# Notebook: designing a minibinder against TonB

The target is the energy transducer TonB from Pseudomonadota.

Target sequence: PGPRTPAPPAPATAPAPLTPPSANAGYLHNPAPEYPALAMRRGWEGTVLLRVHVLASGSPSEIQVQKSSGREALDQAAVKAVKRWSFVPAKRGDKAEDGWVSVPIDFKLN

Starting binder, the first working design: NFFEERKAKGEKYLDENDVFELLLEILKESGISLSDEEEDEFIDIVMKNLANKDGKIPLTEKKLTEILKYYLFYFRQ

Computed backbone of the complex, before any changes:
């Protein structure tokens, strides 16, 4: 047999699917925020929607209040708690990447 | 001490909840209680006079002293 020709370049593959970051894996210990003393006294409840930039390491690097609960005390309690959380990072195929996720945090007194 | 604890945690500002917690510390150390309405009045006066536009008070000894002055002016005289 003669010398082999080089193989043609592989065709471009479709991009691997991207999965977003998640706080919900059962092995994560992501405690709920402490209820602020003032909010408890005044009976404030609500949901804070946070937008969280999650590094490939699973650590949050930036936290934005995407939708306020209407009460600064609740919003700040949510941010403070999520700063300490761990996440499953975004993945493209098997490779971890940075990514954004929306995280709702509920405050209810009953 | 309230100031030292928050400074050690890296906090730079007091929000409305922090002002309420400071009031609770003052009341505990003084052995005094306030009504719910008096607590609300204290918080509102402090935030109105000392908070910046973002609703935050810088965590400094000067600002803590000012908060204590409001407490003494409105509730001990």
């Amino acid at each position: 047999p003669g010398p082999r020709t080089p193989a043609p370049p592989a065709p471009a593959t479709a991009p691997a699917p991207l999965t977003p970051p998640s706080a919900n894996a059962g092995y994560l210990h992501n405690p709920a925020p402490e209820y602020p003393a003032l909010a408890m006294r005044r009976g404030w409840e609500g949901t804070v929607l946070l937008r969280v930039h999650v590094l490939a390491s699973g650590s949050p690097s930036e936290i934005q209040v995407q939708k306020s609960s209407g009460r600064e005390a609740l919003d700040q309690a949510a941010v403070k708690a999520v700063k300490r959380w761990s996440f499953v990072p975004a993945k493209r195929g098997d490779k971890a990447e940075d990514g954004w996720v929306s995280v709702p945090i509920d405050f209810k007194l009953n | 001490n309230f100031f030292e604890e928050r400074k050690a945690k890296g906090e730079k500002y007091l929000d409305e909840n922090d002002v309420f917690e400071l009031l609770l510390e003052i009341l505990k150390e003084s052995g005094i209680s306030l009504s719910d309405e008096e607590e609300d009045e204290f918080i509102d006066i402090v935030m109105k006079n000392l908070a910046n536009k973002d609703g935050k008070i810088p965590l400094t000894e000067k600002k803590l002293t000012e908060i204590l002055k409001y407490y003494l002016f409105y509730f001990r005289q």

Every structure and every binding effect below comes from computation; none has been measured in a laboratory.

## Asp15Glu/Phe20Gln/Asp36Asn

This variant carries three swaps in the binder. Asp15, in a loop, only grazes the target's Gln76. Phe20, on helix 2, rests against the target's Ala37, Leu38 and Arg41. Asp36, on helix 3, forms a salt bridge with Arg41, lies against it, and also hydrogen-bonds to it through the binder's own backbone.

The predicted effect is negative, and the working design stays as it is. The model no longer settles on a reliable placement, so no new contacts can be read. One likely reason is that Gln20 is polar where Phe20 offered a greasy ring to Ala37 and Leu38, but three swaps together cannot be separated.

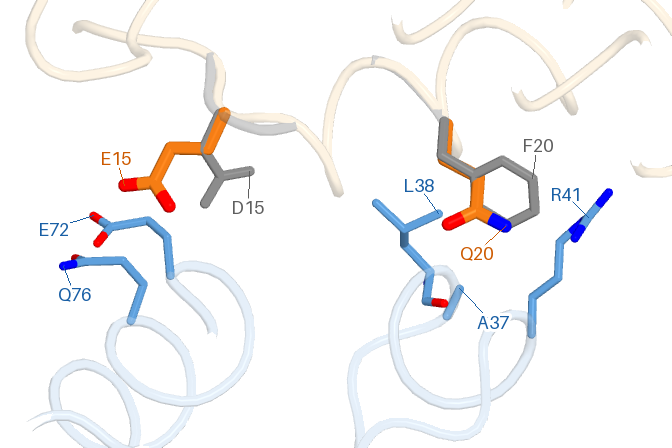
Phe20Gln and Asp15Glu laid onto the earlier design's pose, with the old side chains gray, the new ones orange, and the target's Ala37, Leu38, Arg41, Glu72 and Gln76 blue. These views use one predicted model apiece and draw its polar contacts as dashes; the text counts only contacts that most of the models share.

## Asp40Ser

A single swap on helix 3 of the binder. Asp40 forms salt bridges with two target residues, Arg41 and Arg42.

Computed binding goes down, so Asp40 stays. The variant has no dependable modelled pose. Serine is small and uncharged, so it probably cannot replace the attraction that Asp40 offers two arginines at once.

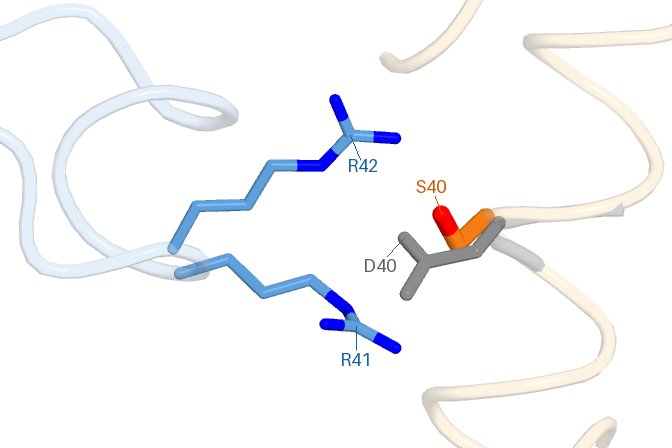
Asp40Ser laid onto the earlier design's pose, beside the target's Arg41 and Arg42.

## Glu11Lys/Asn17Gln/Asp40Glu

Glu11, in a binder loop, forms a salt bridge with the target's Lys80. Asn17, on helix 2, sits against Pro36, and its side chain hydrogen-bonds to the target backbone at Ala37 and Leu38. Asp40 again pairs with Arg41 and Arg42; Glu40 keeps the negative charge on a longer side chain.

Together the swaps are expected to hurt, and none is kept. The predicted interface is too uncertain to show what the new residues touch. Lys11 would bring a positive charge towards the positive Lys80, which is a plausible part of the loss, though the share of each swap is unknown.

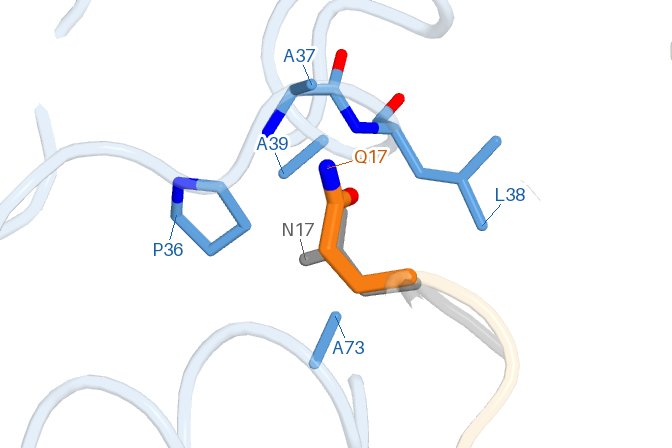
Asn17Gln laid onto the earlier design's pose, near the target's Pro36, Ala37, Leu38, Ala39 and Ala73.

## Glu11Gln/Glu16Leu/Asp40Trp

Here three acidic binder residues become uncharged. Glu11 pairs with the target's Lys80. Glu16, on helix 2, lies against Leu38 and forms a salt bridge with Arg42. Asp40 pairs with Arg41 and Arg42.

The combination is predicted to be damaging, and the working design is unchanged. No trustworthy pose emerges for it. The likeliest reason is the removal of three negative charges from a surface that presents Lys80, Arg41 and Arg42.

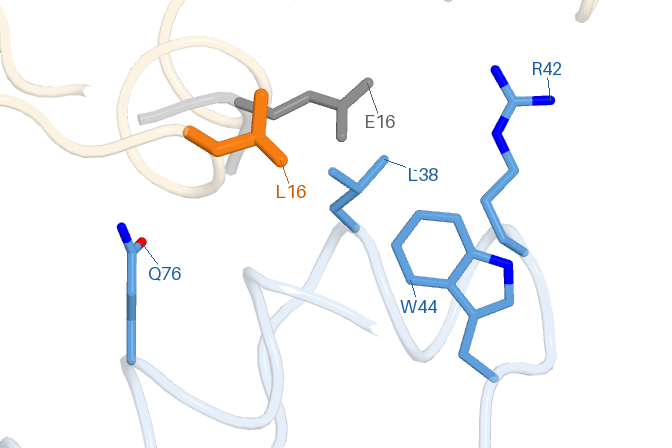
Glu16Leu, shown with the target's Leu38, Arg42, Trp44 and Gln76.

## Asp36Arg/Lys56Arg

Asp36 on helix 3 has its salt bridge, packing and backbone hydrogen bond with the target's Arg41. The swap to arginine reverses its charge. Lys56, in a loop, just brushes the target's Gln76.

The pair is predicted to be tolerated: computed binding is about level with that of the working design, which therefore keeps Asp36 and Lys56. Arg36 still lies against Arg41 and keeps the backbone hydrogen bond, while its side chain adds a hydrogen bond to the target's backbone there. Arg56 gains a salt bridge with Glu72, but Asn17 loses its packing on Pro36. The new bonds may offset the placing of two positive charges close together.

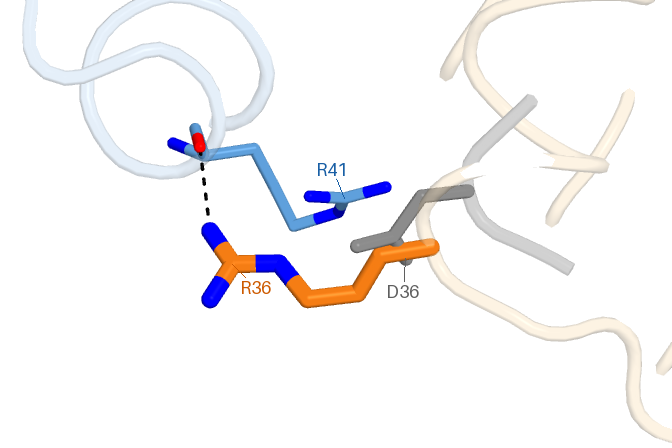
Asp36Arg, drawn with the target's Arg41.

## Glu16Leu/Asn17Leu

Two neighbours on helix 2 both become leucine. Glu16 touches the target's Leu38 and pairs with Arg42; Asn17 sits against Pro36 and holds the backbone at Ala37 and Leu38 through its side chain.

Computed binding falls, and both original residues remain. The placement of the variant cannot be trusted, so its contacts are unknown. Leucine's side chain cannot hydrogen-bond, so the hold on the target backbone is probably lost at position 17, but the effect of either swap alone is not resolved.

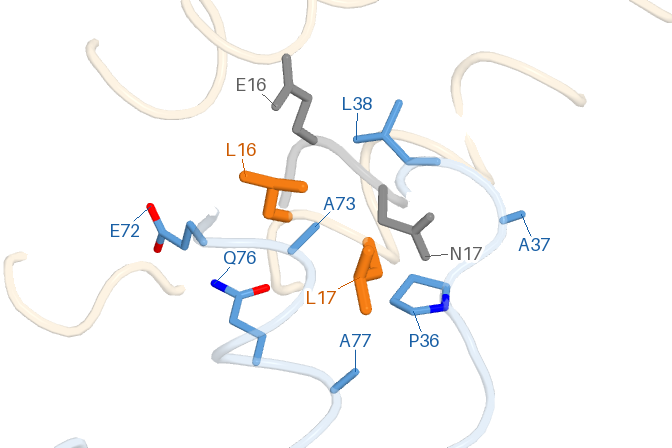
Asn17Leu and Glu16Leu, near the target's Pro36, Ala37, Leu38, Glu72, Ala73, Gln76 and Ala77.

## Phe20Tyr/Ile43Ser/Lys56Leu

Phe20 rests on the target's Ala37, Leu38 and Arg41. Ile43, on helix 3, covers Leu38 from the binder's other helix. Lys56 grazes Gln76.

This trio is expected to hurt, and it is not carried forward. The model gives no firm arrangement for the new side chains. Ser43 is smaller and more polar than isoleucine, so it probably makes a poorer partner for Leu38; what Tyr20 and Leu56 contribute remains open.

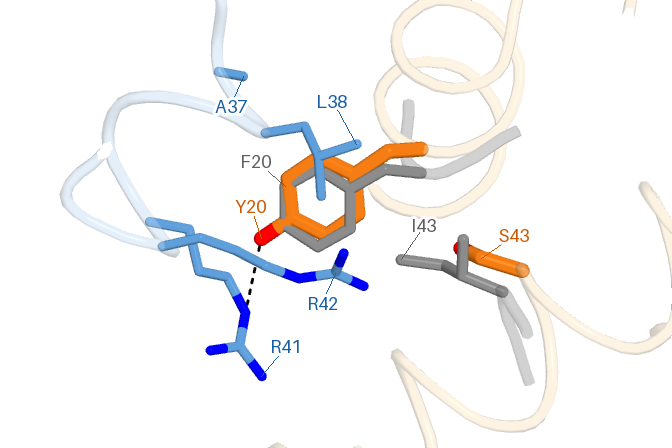
Phe20Tyr and Ile43Ser, with the target's Ala37, Leu38, Arg41 and Arg42.

## Lys9Glu/Asp36Arg

Lys9, on helix 1, has no lasting contact with the target. Asp36 makes its salt bridge, packing and backbone hydrogen bond with Arg41, and the same swap to arginine is made here with a different partner.

The predicted effect is positive, and the working design now carries Glu9 and Arg36. Glu9 forms a salt bridge with the target's Lys80. Arg36 keeps its packing and backbone hydrogen bond at Arg41 despite the like charges, and the unchanged Lys56 now pairs with Glu72. Opposite charges meeting at Lys80 are the likeliest source of the gain, though the swaps are not isolated.

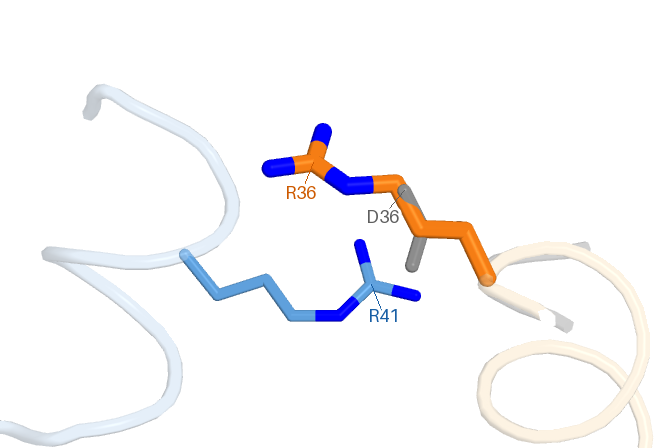
Asp36Arg, drawn with the target's Arg41.

## Asn17Gln

Now the swap at position 17 stands alone. In the working design Asn17 lies against the target's Leu38, and its side chain hydrogen-bonds to the backbone of Ala37 and Leu38.

Computed binding goes down by a large margin, so asparagine stays. No reliable pose is left to compare. Gln17 carries the same amide group on a side chain one carbon longer, which suggests that length matters here as well as polarity.

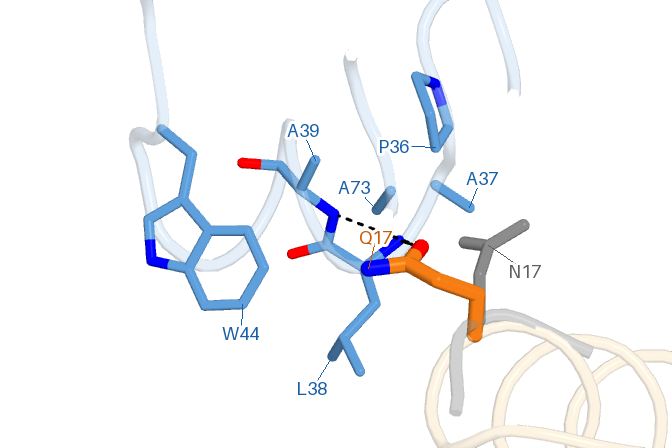
Asn17Gln, near the target's Pro36, Ala37, Leu38, Ala39, Trp44 and Ala73.

## Asp15Asn/Leu24Phe/Lys56Arg

Asp15, in its loop, currently has no lasting contact. Leu24, on helix 2, only skims the target's Ala37. Lys56 holds its salt bridge with Glu72.

The trio is predicted to be advantageous, and Asn15, Phe24 and Arg56 all join the working design. Asn15 now sits against the target's Ala73, Arg56 preserves the salt bridge with Glu72, and Phe24 has no steady contact. The added contact from Asn15 may help, but the gain belongs to the three swaps together.

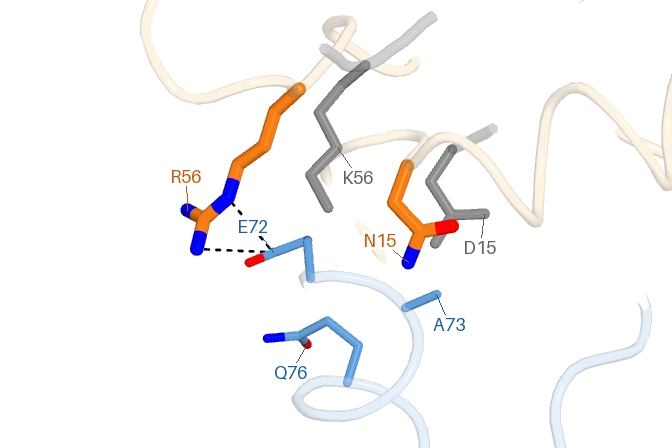
Lys56Arg and Asp15Asn, with the target's Glu72, Ala73 and Gln76.

## Arg36Tyr/Ile45Glu

Arg36 packs on the target's Arg41, bonds to it through the binder backbone, and uses its side chain to hydrogen-bond to the target's backbone there. Ile45, also on helix 3, has no steady contact with the target.

The predicted effect is negative; Arg36 and Ile45 remain. Tyr36 keeps the packing and the binder-backbone hydrogen bond, but the side-chain bond to the target's backbone is gone, which may account for some of the loss. Glu45 touches nothing steadily, so its part cannot be judged from contacts.

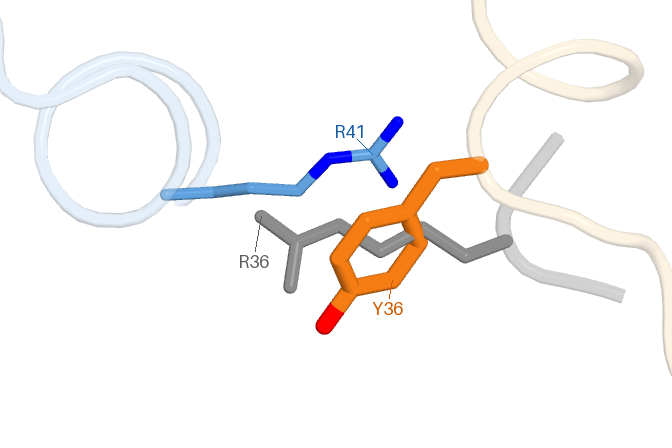
Arg36Tyr, drawn with the target's Arg41.

## Glu39Asn

One swap on helix 3. Glu39 packs against the target's Arg41 and forms a salt bridge with it.

The swap is predicted to be strongly damaging, and Glu39 is retained. Asn39 merely skims Arg41. Asparagine is neutral and shorter, so the loss of the salt bridge is the probable cause.

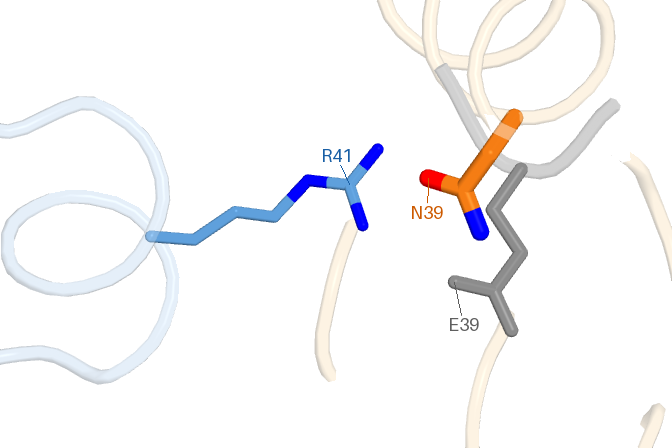
Glu39Asn, drawn with the target's Arg41.

## Asn17Gln in the updated design

The earlier single swap returns, now alongside Asn15, Phe24 and Arg56. Asn17 here touches the target's Pro36 and Leu38 and hydrogen-bonds to the backbone of Ala37 and Leu38.

Once more computed binding drops steeply, and Asn17 stays. The variant again lacks a dependable pose. The longer side chain probably fits poorly in this background too.

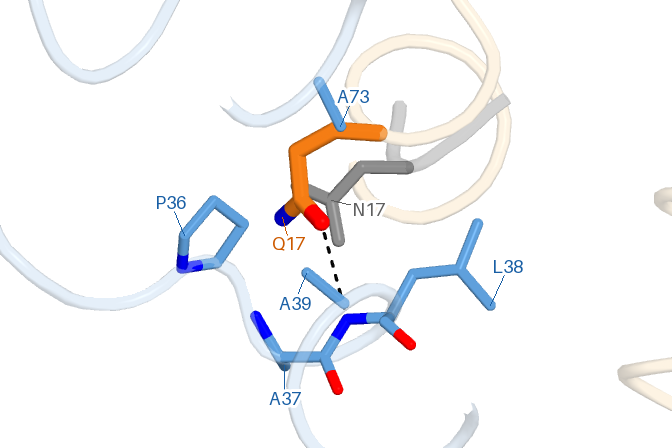
Asn17Gln, near the target's Pro36, Ala37, Leu38, Ala39 and Ala73.

## Asn52Asp

Asn52 lies in a binder loop and has no steady contact with the target. The swap adds a negative charge.

Computed binding goes up, and Asp52 enters the working design. Asp52 makes no steady contact either, so the contacts do not explain the gain.

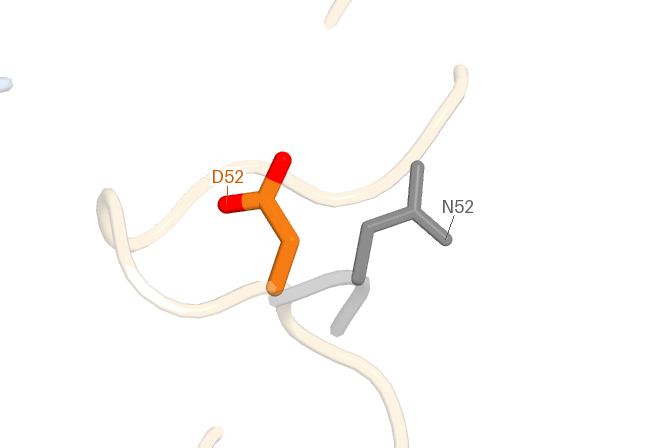
Asn52Asp, with no target residue close enough to be drawn.

## Arg36Ala/Glu39Asp/Asp40Gly

Three helix 3 residues change at once. Arg36 has its packing and hydrogen bonds at the target's Arg41, Glu39 packs on and pairs with the same arginine, and Asp40 bridges Arg41 and Arg42.

The predicted effect is strongly negative, and all three originals stay. The model finds no convincing placement. Ala36 and Gly40 have almost nothing to reach out with, so much of the grip on the two arginines is probably lost; the cost of Glu39Asp alone is unknown.

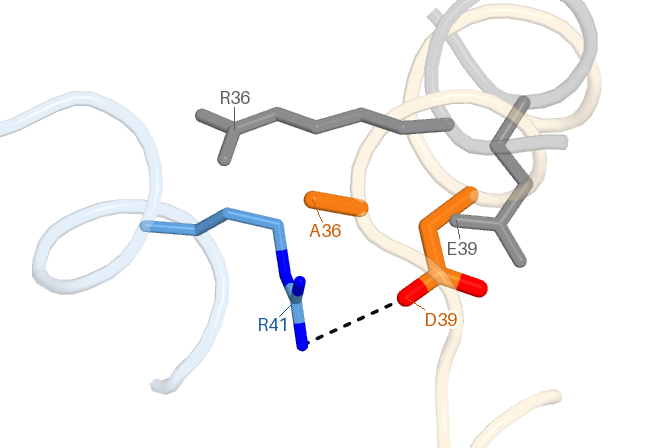
Arg36Ala and Glu39Asp, drawn with the target's Arg41.

## Asn15Tyr/Gly55Tyr

Two loop residues become tyrosine. Asn15 sits against the target's Glu72 and Ala73, while Gly55 just brushes Glu72.

This variant is expected to hurt badly, and neither tyrosine is kept. Tyr15 moves its contact to Gln76, and Tyr55 has no steady one. Glu11 regains a salt bridge with Lys80, but Asp44 loses its salt bridge with Arg42, and Arg56 loses both packing and salt bridge at Glu72. The bulky rings may disturb neighbouring contacts.

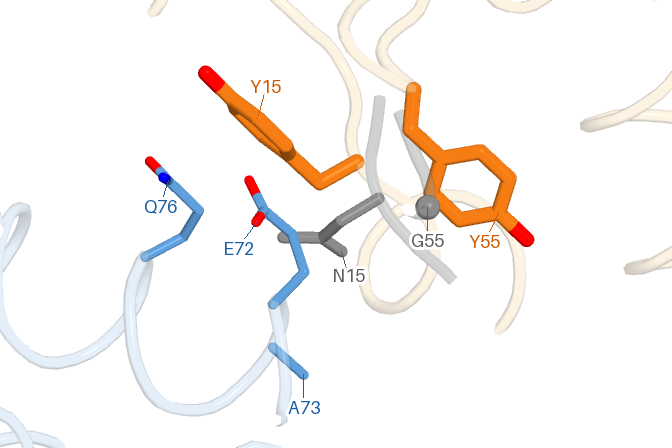
Asn15Tyr and Gly55Tyr, with the target's Glu72, Ala73 and Gln76.

## Asp44Leu/Arg56Lys

Asp44, on helix 3, forms a salt bridge with the target's Arg42. Arg56 packs on Glu72 and pairs with it.

Computed binding falls sharply, leaving Asp44 and Arg56 in place. Leu44 finds no steady partner. Lys56 keeps the salt bridge but not the packing, and Asn15 loses its contact with Ala73. An uncharged leucine cannot pair with Arg42, a likely contributor, although the two swaps were not separated.

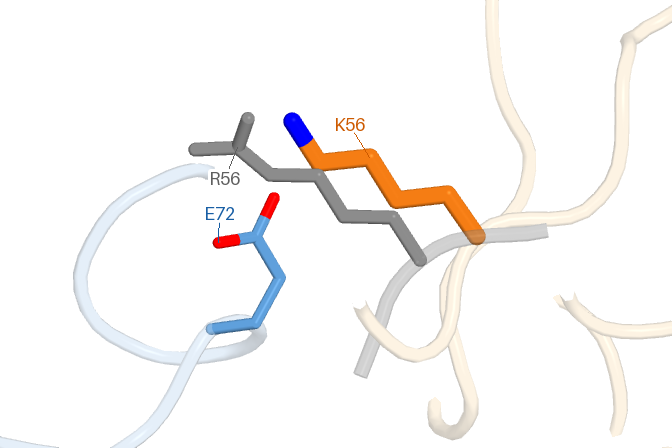
Arg56Lys, drawn with the target's Glu72.

## Glu16Asp/Asp54Arg

Glu16 touches the target's Leu38 and pairs with Arg42; aspartate keeps its charge on a shorter side chain. Asp54, in a loop, skims Glu72, and its swap reverses the charge.

The pair is predicted to be advantageous, and both swaps are adopted. Asp16 packs on Leu38 and Trp44 but gives up the salt bridge with Arg42. Ile43 regains contact with Leu38, Arg54 still only skims Glu72, and Arg56 loses its salt bridge there. The added packing around Leu38 may outweigh the lost charge pairs.

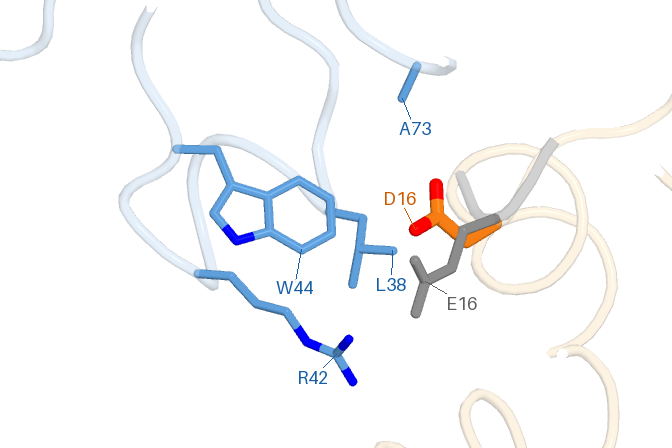
Glu16Asp, near the target's Leu38, Arg42, Trp44 and Ala73.

## The final design

The last working design is the best overall, with computed binding far better than the starting design's. It carries Lys9Glu, Asp15Asn, Glu16Asp, Leu24Phe, Asp36Arg, Asn52Asp, Asp54Arg and Lys56Arg.

Final binder: NFFEERKAEGEKYLNDNDVFELLFEILKESGISLSREEEDEFIDIVMKNLADKRGRIPLTEKKLTEILKYYLFYFRQ

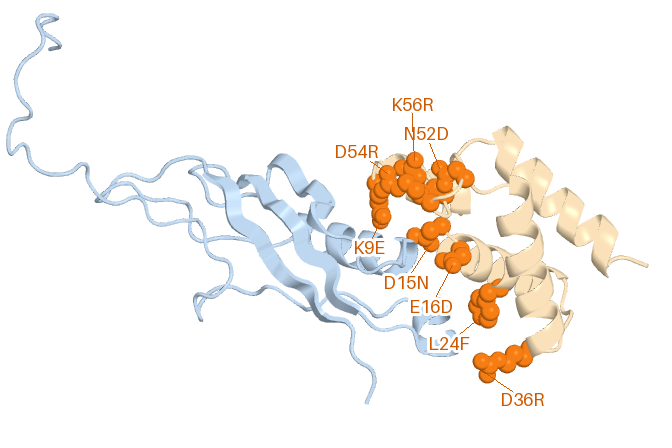
The whole final complex, with the target pale blue, the binder pale orange, and the side chains that differ from the start as orange spheres.

## What this target wants from a binder

The predictions favor acidic side chains facing TonB's Arg41 and Arg42. Glu39 has the clearest support, since asparagine alone is strongly damaging there. Asp40 is next: serine alone hurts, and glutamate, tryptophan and glycine all appear in losing combinations. Asp44 probably belongs to this group, though it was tested only alongside another swap. Near Lys80, an acid at position 9 looks useful.

At position 17, keep asparagine. It holds the target backbone at Ala37 and Leu38, and even the slightly longer glutamine is predicted to be costly, twice on its own. Around it, Phe20 and Ile43 give Leu38 greasy cover; their polar replacements lose, but only in combinations. At position 16, a short acid that packs on Leu38 and Trp44 is favored over leucine, again without an isolated test.

Position 36 breaks the simple charge rule. Arginine is accepted beside Arg41, perhaps because it can also bond to the target's backbone, while tyrosine and alanine fare worse in mixed variants. In the loops, a compact asparagine at 15 and a positive residue at 56, near Glu72, accompany gains.

Avoid removing acids that face the arginines, lengthening residue 17, or crowding the loops with large rings. Asp52 is a reminder that a predicted gain can come without any visible contact.